Interviewer: The target is bacterial homoserine dehydrogenase, possibly a single domain of it: MKGLRKIDEFENKYYIRIKAVDKPGVLAKISGILAKFGISIASVTQKEKLKSQIVPVVMVTHEVKEKNLRGALKMIDKLSEIKDRSVAMRIEGV

The starting minibinder is: NDVPIGSISAATFRDFPRLIHRSDRRAKRARTDEELRRVGRVALRRLRRLARRHGVSDDDFDLMRILLLDYMGVELTPEELQ

Co-folded model of the target and the binder:
Amino acid sequence: MKGLRKIDEFENKYYIRIKAVDKPGVLAKISGILAKFGISIASVTQKEKLKSQIVPVVMVTHEVKEKNLRGALKMIDKLSEIKDRSVAMRIEGV
Amino acid sequence: NDVPIGSISAATFRDFPRLIHRSDRRAKRARTDEELRRVGRVALRRLRRLARRHGVSDDDFDLMRILLLDYMGVELTPEELQ
Repeated sequence: MKGLRKIDEFENKYYIRIKAVDKPGVLAKISGILAKFGISIASVTQKEKLKSQIVPVVMVTHEVKEKNLRGALKMIDKLSEIKDRSVAMRIEGV
Repeated sequence: NDVPIGSISAATFRDFPRLIHRSDRRAKRARTDEELRRVGRVALRRLRRLARRHGVSDDDFDLMRILLLDYMGVELTPEELQ
């Protein structure tokens, strides 16, 4: 069975915030999942937290379909190293 | 789905990224935790003004606040978040 998709489905940039354990390899796992869903990242910001082993990672994506973003974040949130549900904000143009 | 996704509408499109980048620059100059929290409180006040000006929903405001403060690396107390 096949379904038709809207040819002009809209793509947007997103802010993503992921809460992750601060240890080697975690960012690589996140990046690998994003790549699997075809999501290219424009920037990554991670601030040091002196008192916490869990750090927020904030990313900005290039233009992607929200369906792919949801799939990627759902998979990322299942990693044992991810401690809270991720959040995102769609950056809409006119 | 489980992941909350908010929206930065066309009305807030340029103002929110500018607020983030300005606030992050101020946060980078902070030399103490108390100074950093003070910068965070100012940023939150400015976010509230932006949200009111553009009619941002409460749910979207909550997501913008999380993004802004986490981008800056600032933690505020529950009282400060009000």

All structures and effects on binding here are computed estimates, untested by experiment.

True or false: F13H/L67D is predicted to cost the binder some of its binding.

Designer: True, and the loss is large. The binder's His13 still lies against target Ile91, as phenylalanine does. Asp67 bonds to target Tyr15 and Arg17 but gives up leucine's contact with Met89, and binder Pro4 loses its backbone bond to target Ala88. The new polar bonds may be poor compensation for nonpolar packing. The starting design remains the template.

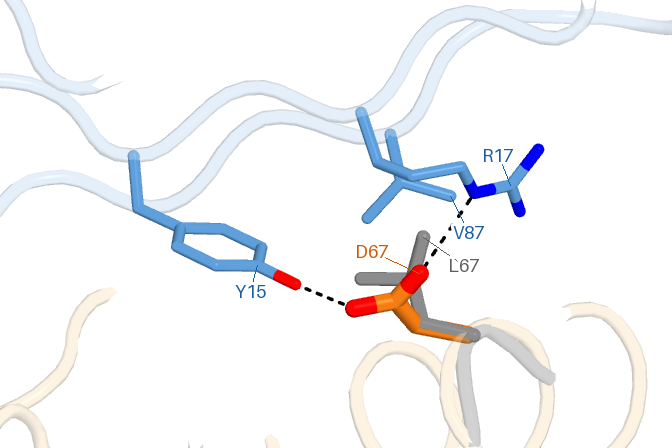
L67D near target Tyr15, Arg17 and Val87, with the old binder laid onto the new pose, the old side chain gray, the new one orange and target residues blue. In every panel, a dashed line is a polar contact in that particular model; only those that persist from model to model count as bonds in the text.

Interviewer: Would you keep the L63V/I66L/L67K variant or drop it?

Designer: Drop it; predicted binding suffers badly, and no reliable pose emerges. In the template, binder Leu63 and Leu67 cover target Met89, while Ile66 only grazes the target. Shortening one leucine and replacing the other with a charged residue plausibly spoils that greasy patch.

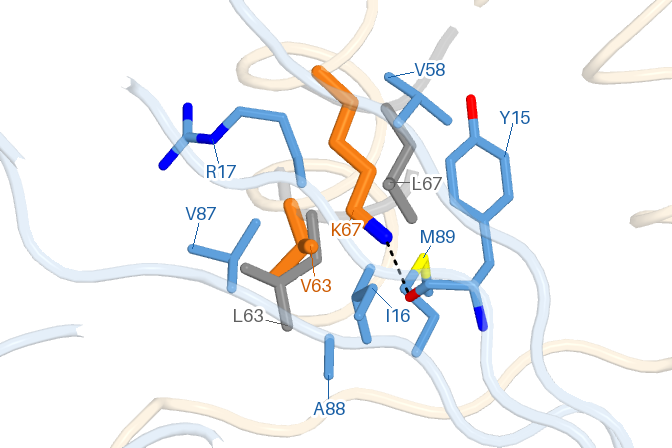
L67K and L63V near target Tyr15, Arg17, Val87 and Met89.

Interviewer: Which direction does predicted binding move with I8R/M64L?

Designer: Nowhere much, so the template stands. Binder Ile8 packs against target Tyr15, Met89 and Ile91 and makes backbone bonds to Arg90 and Glu92; arginine there hardly reaches the target. However, binder Ser7 gains a hydrogen bond to target Arg90, and Leu64 preserves the Met89 contact, which may offset the loss.

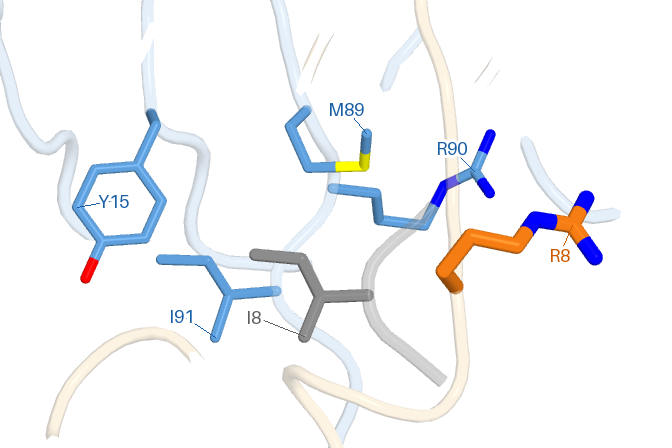
I8R near target Tyr15, Met89, Arg90 and Ile91.

Interviewer: True or false: G6F/P17K/D70Y would weaken binding in the model.

Designer: True, severely; the binder has no dependable placement. Its Gly6 normally pairs backbone to backbone with target Ala88 and Arg90, where a ring may not fit. Tyrosine at binder position 70 also removes a salt bridge to target Arg17, while Pro17 has little contact to lose. I can't separate the effects.

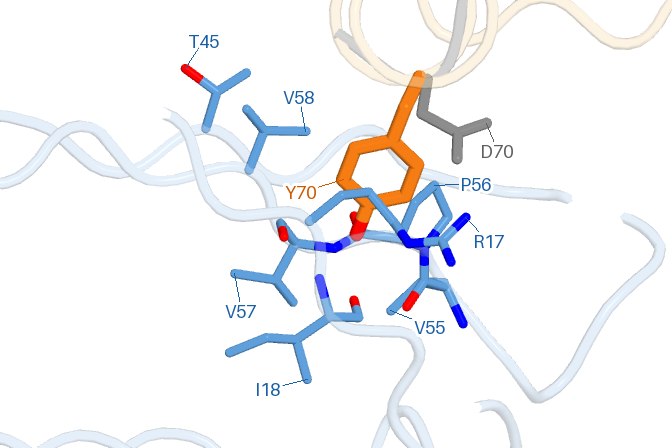
D70Y near target Arg17, Pro56 and Val58, with the variant laid onto the earlier design's pose.

Interviewer: Keep or drop G6F/A10E/L63Y?

Designer: Drop it; expected binding falls sharply, again without a credible pose. Phenylalanine at binder position 6 recurs, making crowding of the paired strands a suspect. But Tyr63 also brings bulk where leucine meets target Val87 and Met89, and Glu10 puts negative charge near target Glu92.

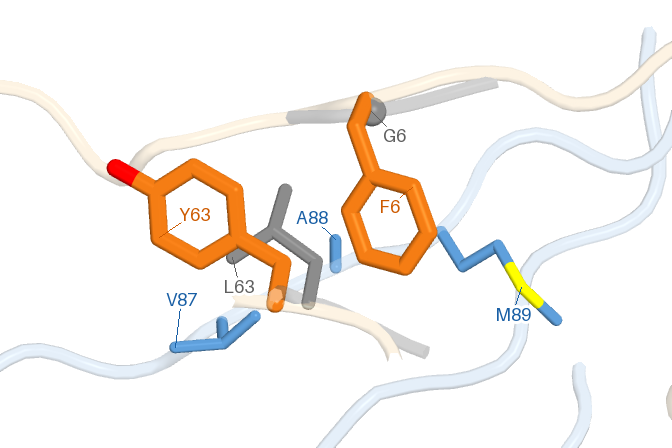
G6F and L63Y near target Val87, Ala88 and Met89.

Interviewer: Which way does the prediction go with F16N/D70E?

Designer: Downward. The binder's Asn16 scarcely touches target Tyr15, which phenylalanine packs against, and Ile8 loses that tyrosine too. Binder Glu70 forms salt bridges with target Arg17 and Lys19, but loses aspartate's packing on Pro56 and approaches the negative Asp84. Lost packing and repulsion may outweigh the added attraction.

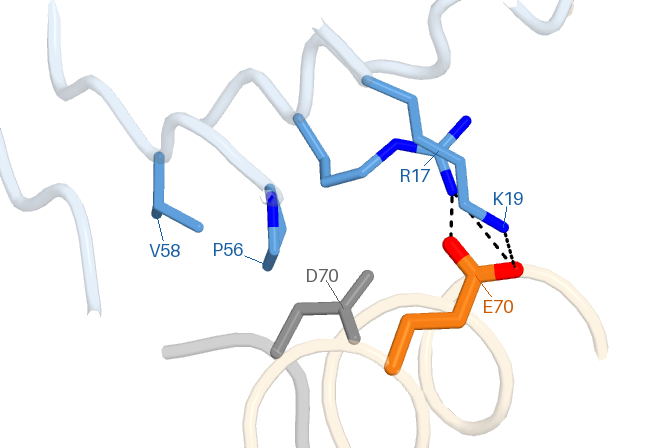
D70E near target Arg17, Lys19, Pro56 and Val58.

Interviewer: True or false: I8R/G73E would lose predicted binding.

Designer: True, heavily, with no trustworthy pose. Binder Gly73 sits in a loop skimming target Lys47 and Lys49, so glutamate looks attractive by charge, but the loop may need glycine's flexibility. Since I8R is tolerated alongside M64L, suspicion leans toward G73E or this particular combination.

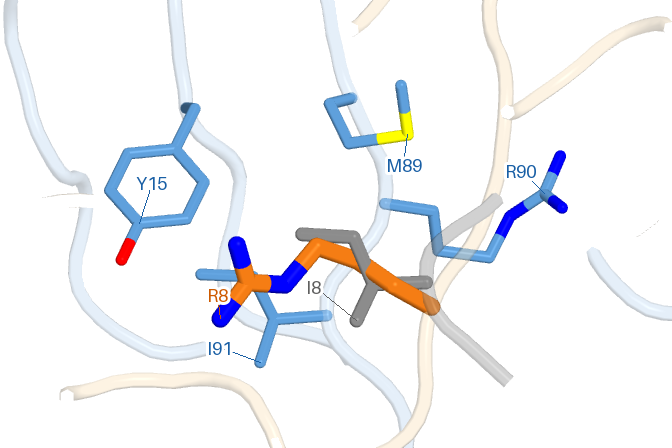
I8R near target Tyr15, Met89, Arg90 and Ile91.

Interviewer: Would you keep D62R/Y71A?

Designer: Keep it; predicted binding improves, and this becomes the template. Binder position 62 has no lasting target contact with either side chain. Ala71, on the same helix, retains tyrosine's contact with target Val58 but loses Thr45. The contacts don't explain the gain.

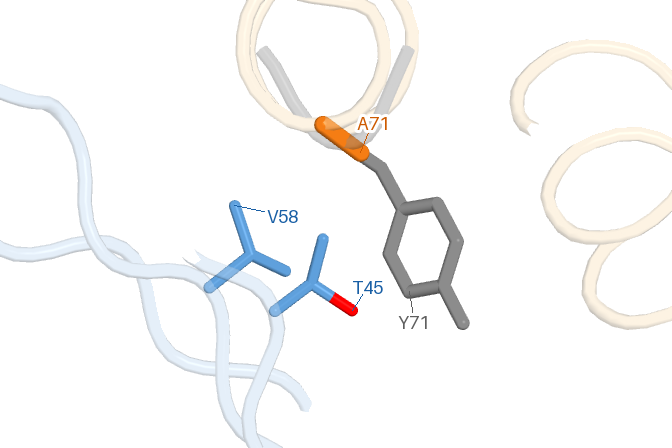
Y71A near target Thr45 and Val58.

Interviewer: Where does modeled binding head with D2N/V3I/G6L?

Designer: Steeply downward, and the pose becomes unreliable. In the template, binder Asp2 brushes target Arg70, Lys74 and Arg85, and Val3 rests on Leu73 and Val87. Losing the charge or enlarging the valine could matter, but a bulky residue at binder position 6 again fits the idea of obstructed strand pairing.

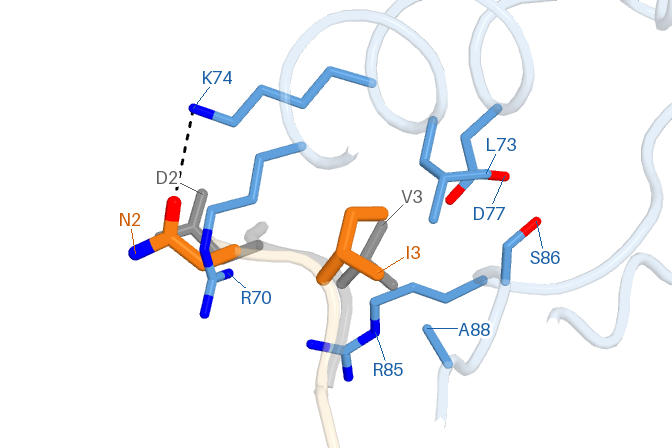
V3I and D2N near target Arg70, Leu73, Lys74 and Arg85.

Interviewer: True or false: I8F/F16Y/A71R would give up some computed binding.

Designer: True; it is weaker. Binder Phe8 keeps isoleucine's packing partners but loses the backbone bond to target Glu92, and Tyr16 no longer holds target Tyr15. Binder Arg71 adds a hydrogen bond to target Thr45, yet Phe13 and Asp60 lose target Ile91 and Met89, respectively. The larger side chains may unsettle the fit.

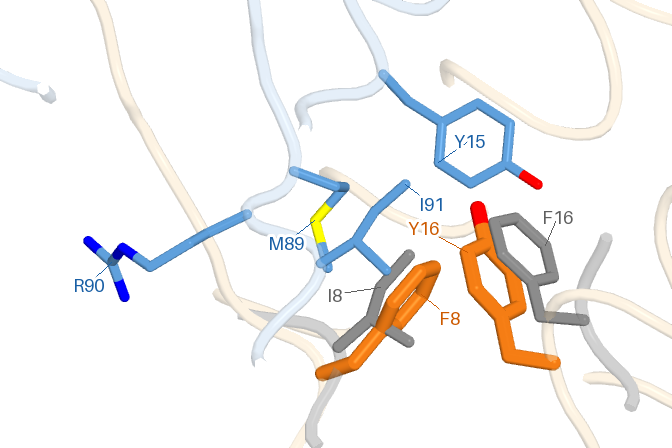
I8F and F16Y near target Tyr15, Met89, Arg90 and Ile91.

Interviewer: Does D24S/A71R stay or go?

Designer: It goes; predicted binding suffers. Binder Ser24 gives up aspartate's faint contact with target Lys47. Arg71 again bonds to target Thr45, and binder Asp60 again leaves target Met89. That repetition hints that arginine shifts the helix unfavorably, though it never appears as a lone change.

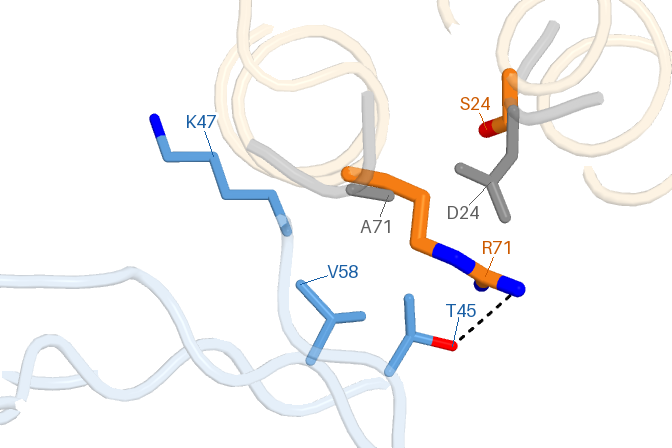
A71R and D24S near target Thr45, Lys47 and Val58.

Interviewer: Which direction does expected binding take with S7D/L67F?

Designer: Strongly upward, making this the template. Binder Leu67 touches target Tyr15 and Met89; phenylalanine also reaches Ile16, Arg17 and Val87, apparently filling the surface more completely. Binder Asp7 exchanges serine's hydrogen bond to target Glu92 for a salt bridge with Arg90, although Glu92's like charge stays close. Elsewhere, binder Asp70 gains a salt bridge to target Lys19. Either change could contribute.

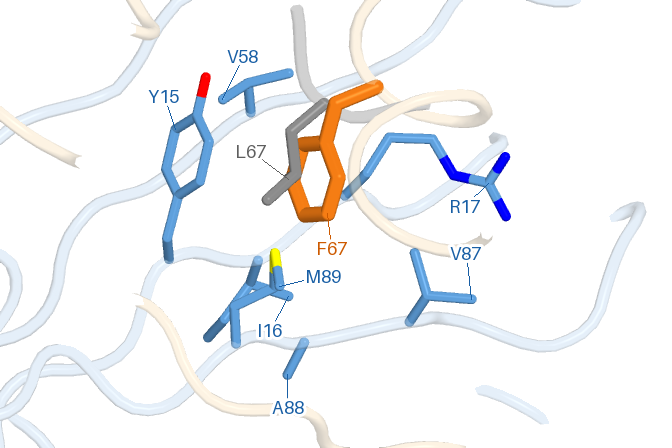
L67F near target Tyr15, Ile16, Arg17, Val87 and Met89.

Interviewer: True or false: G6F/I8W would cost binding in the prediction.

Designer: True, a great deal, and no convincing pose remains. Both binder positions supply backbone bonds along the target's Ala88 to Glu92 stretch. Large rings probably prevent the close approach those bonds require.

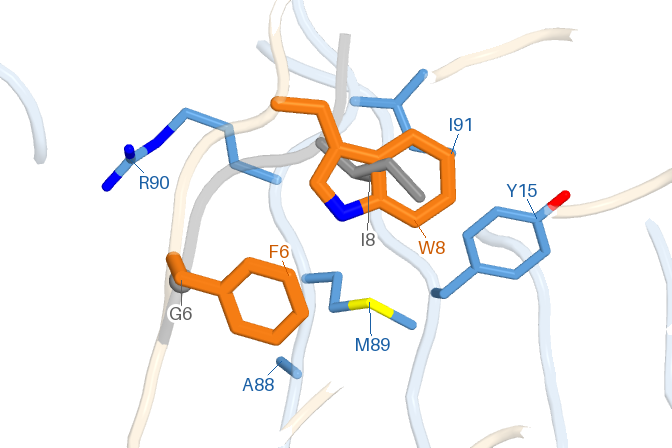
I8W and G6F near target Tyr15, Ala88, Met89, Arg90 and Ile91.

Interviewer: Would you keep or drop A10V/F67V?

Designer: Drop it; modeled binding is much weaker. Binder Val67 retains only target Tyr15 from phenylalanine's broad footprint, suggesting that a nonpolar side chain also needs reach here. Binder Val10 touches target Val94 but loses alanine's backbone bond to Glu92, which may add to the damage.

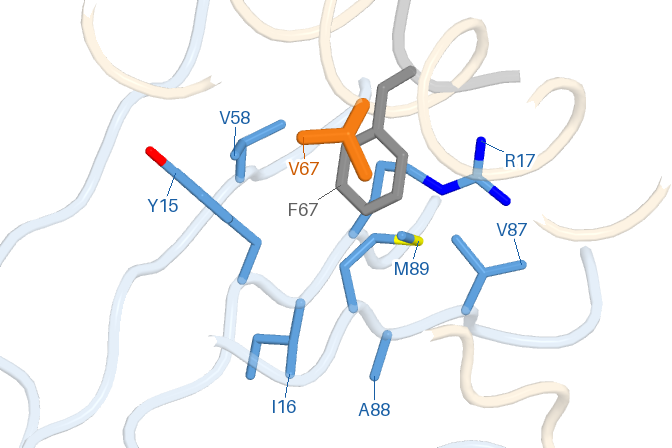
F67V near target Tyr15, Ile16, Arg17, Val87 and Met89.

Interviewer: How does predicted binding move with N1S/I5V/D7L?

Designer: Far downward. Binder position 1 is marginal either way. Val5 keeps most of isoleucine's partners but loses target Arg90, and Leu7 lies against that arginine without aspartate's salt bridge. Binder Phe13 and Phe16 also leave target Tyr15. The strand may need both isoleucine's bulk and a polar residue at position 7.

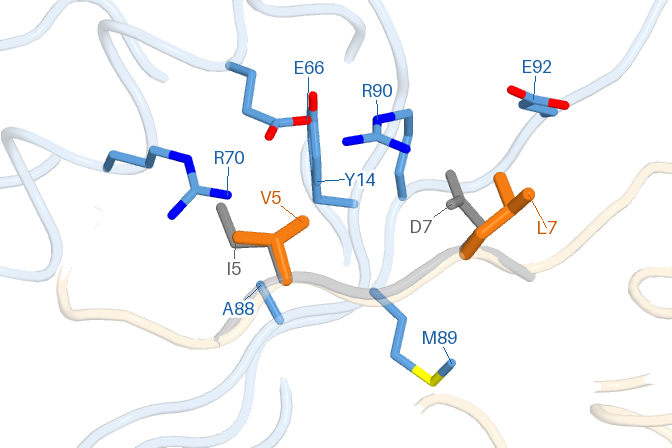
I5V and D7L near target Tyr14, Glu66, Arg70, Arg90 and Glu92.

Interviewer: True or false: D7S/P17M/A71Y would reduce predicted binding.

Designer: False; it gains binding and becomes the template. Binder Met17 packs against target Tyr15, which proline doesn't steadily reach, and Ile20 regains that contact. Tyr71 meets target Thr45 and Lys47, where alanine has no firm contact. Binder Ser7 trades the Arg90 salt bridge for a hydrogen bond to target Glu92, removing a like-charge pairing. All could help, and the salt bridge appears dispensable.

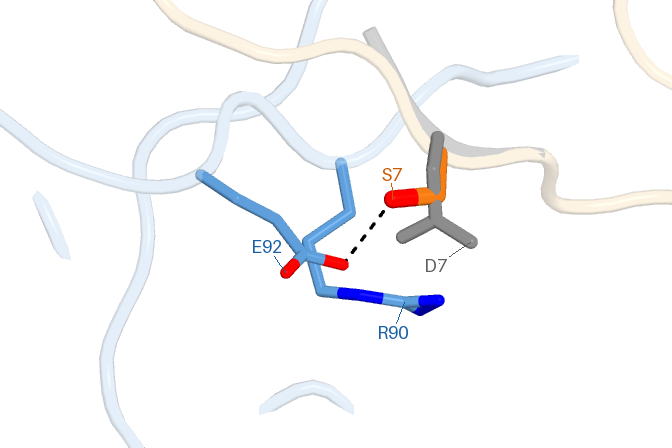
D7S near target Arg90 and Glu92.

Interviewer: Keep or drop G6A/I8V/L63I?

Designer: Either way; predicted binding hardly shifts, so I leave the template alone. Binder Ala6 preserves the backbone bonds and touches target Met89, while Val8 keeps isoleucine's contacts. Binder Ile63 loosens leucine's hold on target Val87. Small side chains seem compatible with the strand pairing, with gains and losses perhaps canceling.

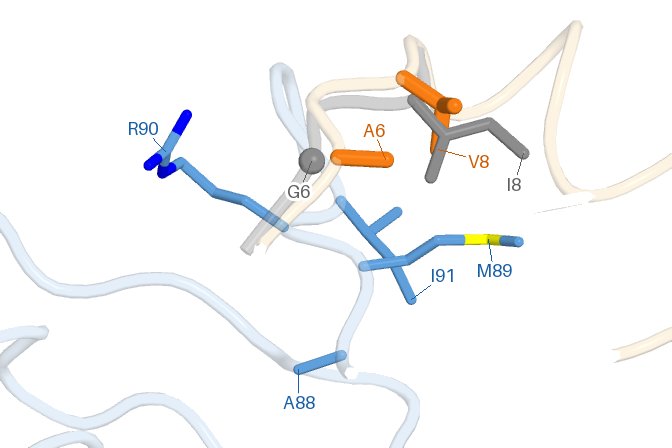
I8V and G6A near target Ala88, Met89, Arg90 and Ile91.

Interviewer: Which design comes out best overall?

Designer: The template reached with D7S/P17M/A71Y: NDVPIGSISAATFRDFMRLIHRSDRRAKRARTDEELRRVGRVALRRLRRLARRHGVSDDDFRLMRIFLLDYMGVELTPEELQ

It has a confidently modeled interface and is predicted to bind far better than the start. With positions 7 and 71 restored, its net changes are P17M/D62R/L67F.

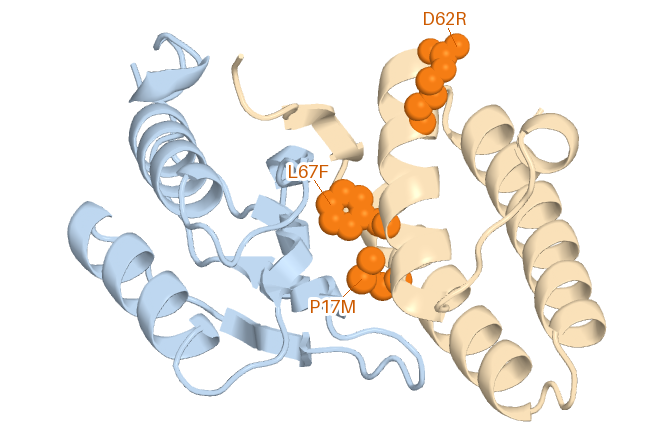
The whole final complex, with the target pale blue, the binder pale orange and side chains that differ from the start as orange spheres.

Interviewer: What does this target want from a binder?

Designer: The predictions favor a binder strand paired with target Ala88, Arg90 and Glu92. That means glycine or alanine at binder position 6, isoleucine at 5, a small polar residue at 7, and preferably isoleucine or valine at 8.

They also favor nonpolar coverage of target Tyr15, Val87, Met89 and Ile91, centered on binder Phe67 and supported by Phe13, Met17, Ile20, Leu63 and Met64. At the edge, binder Asp70 suits target Arg17 and Lys19, and position 71 accepts tyrosine or alanine.

Although these changes always come with others, the predictions argue against bulk at binder position 6, rings at 8, charged or short side chains at 67, and arginine at 71. An added polar bond is no guarantee of a predicted gain when packing or backbone pairing is lost.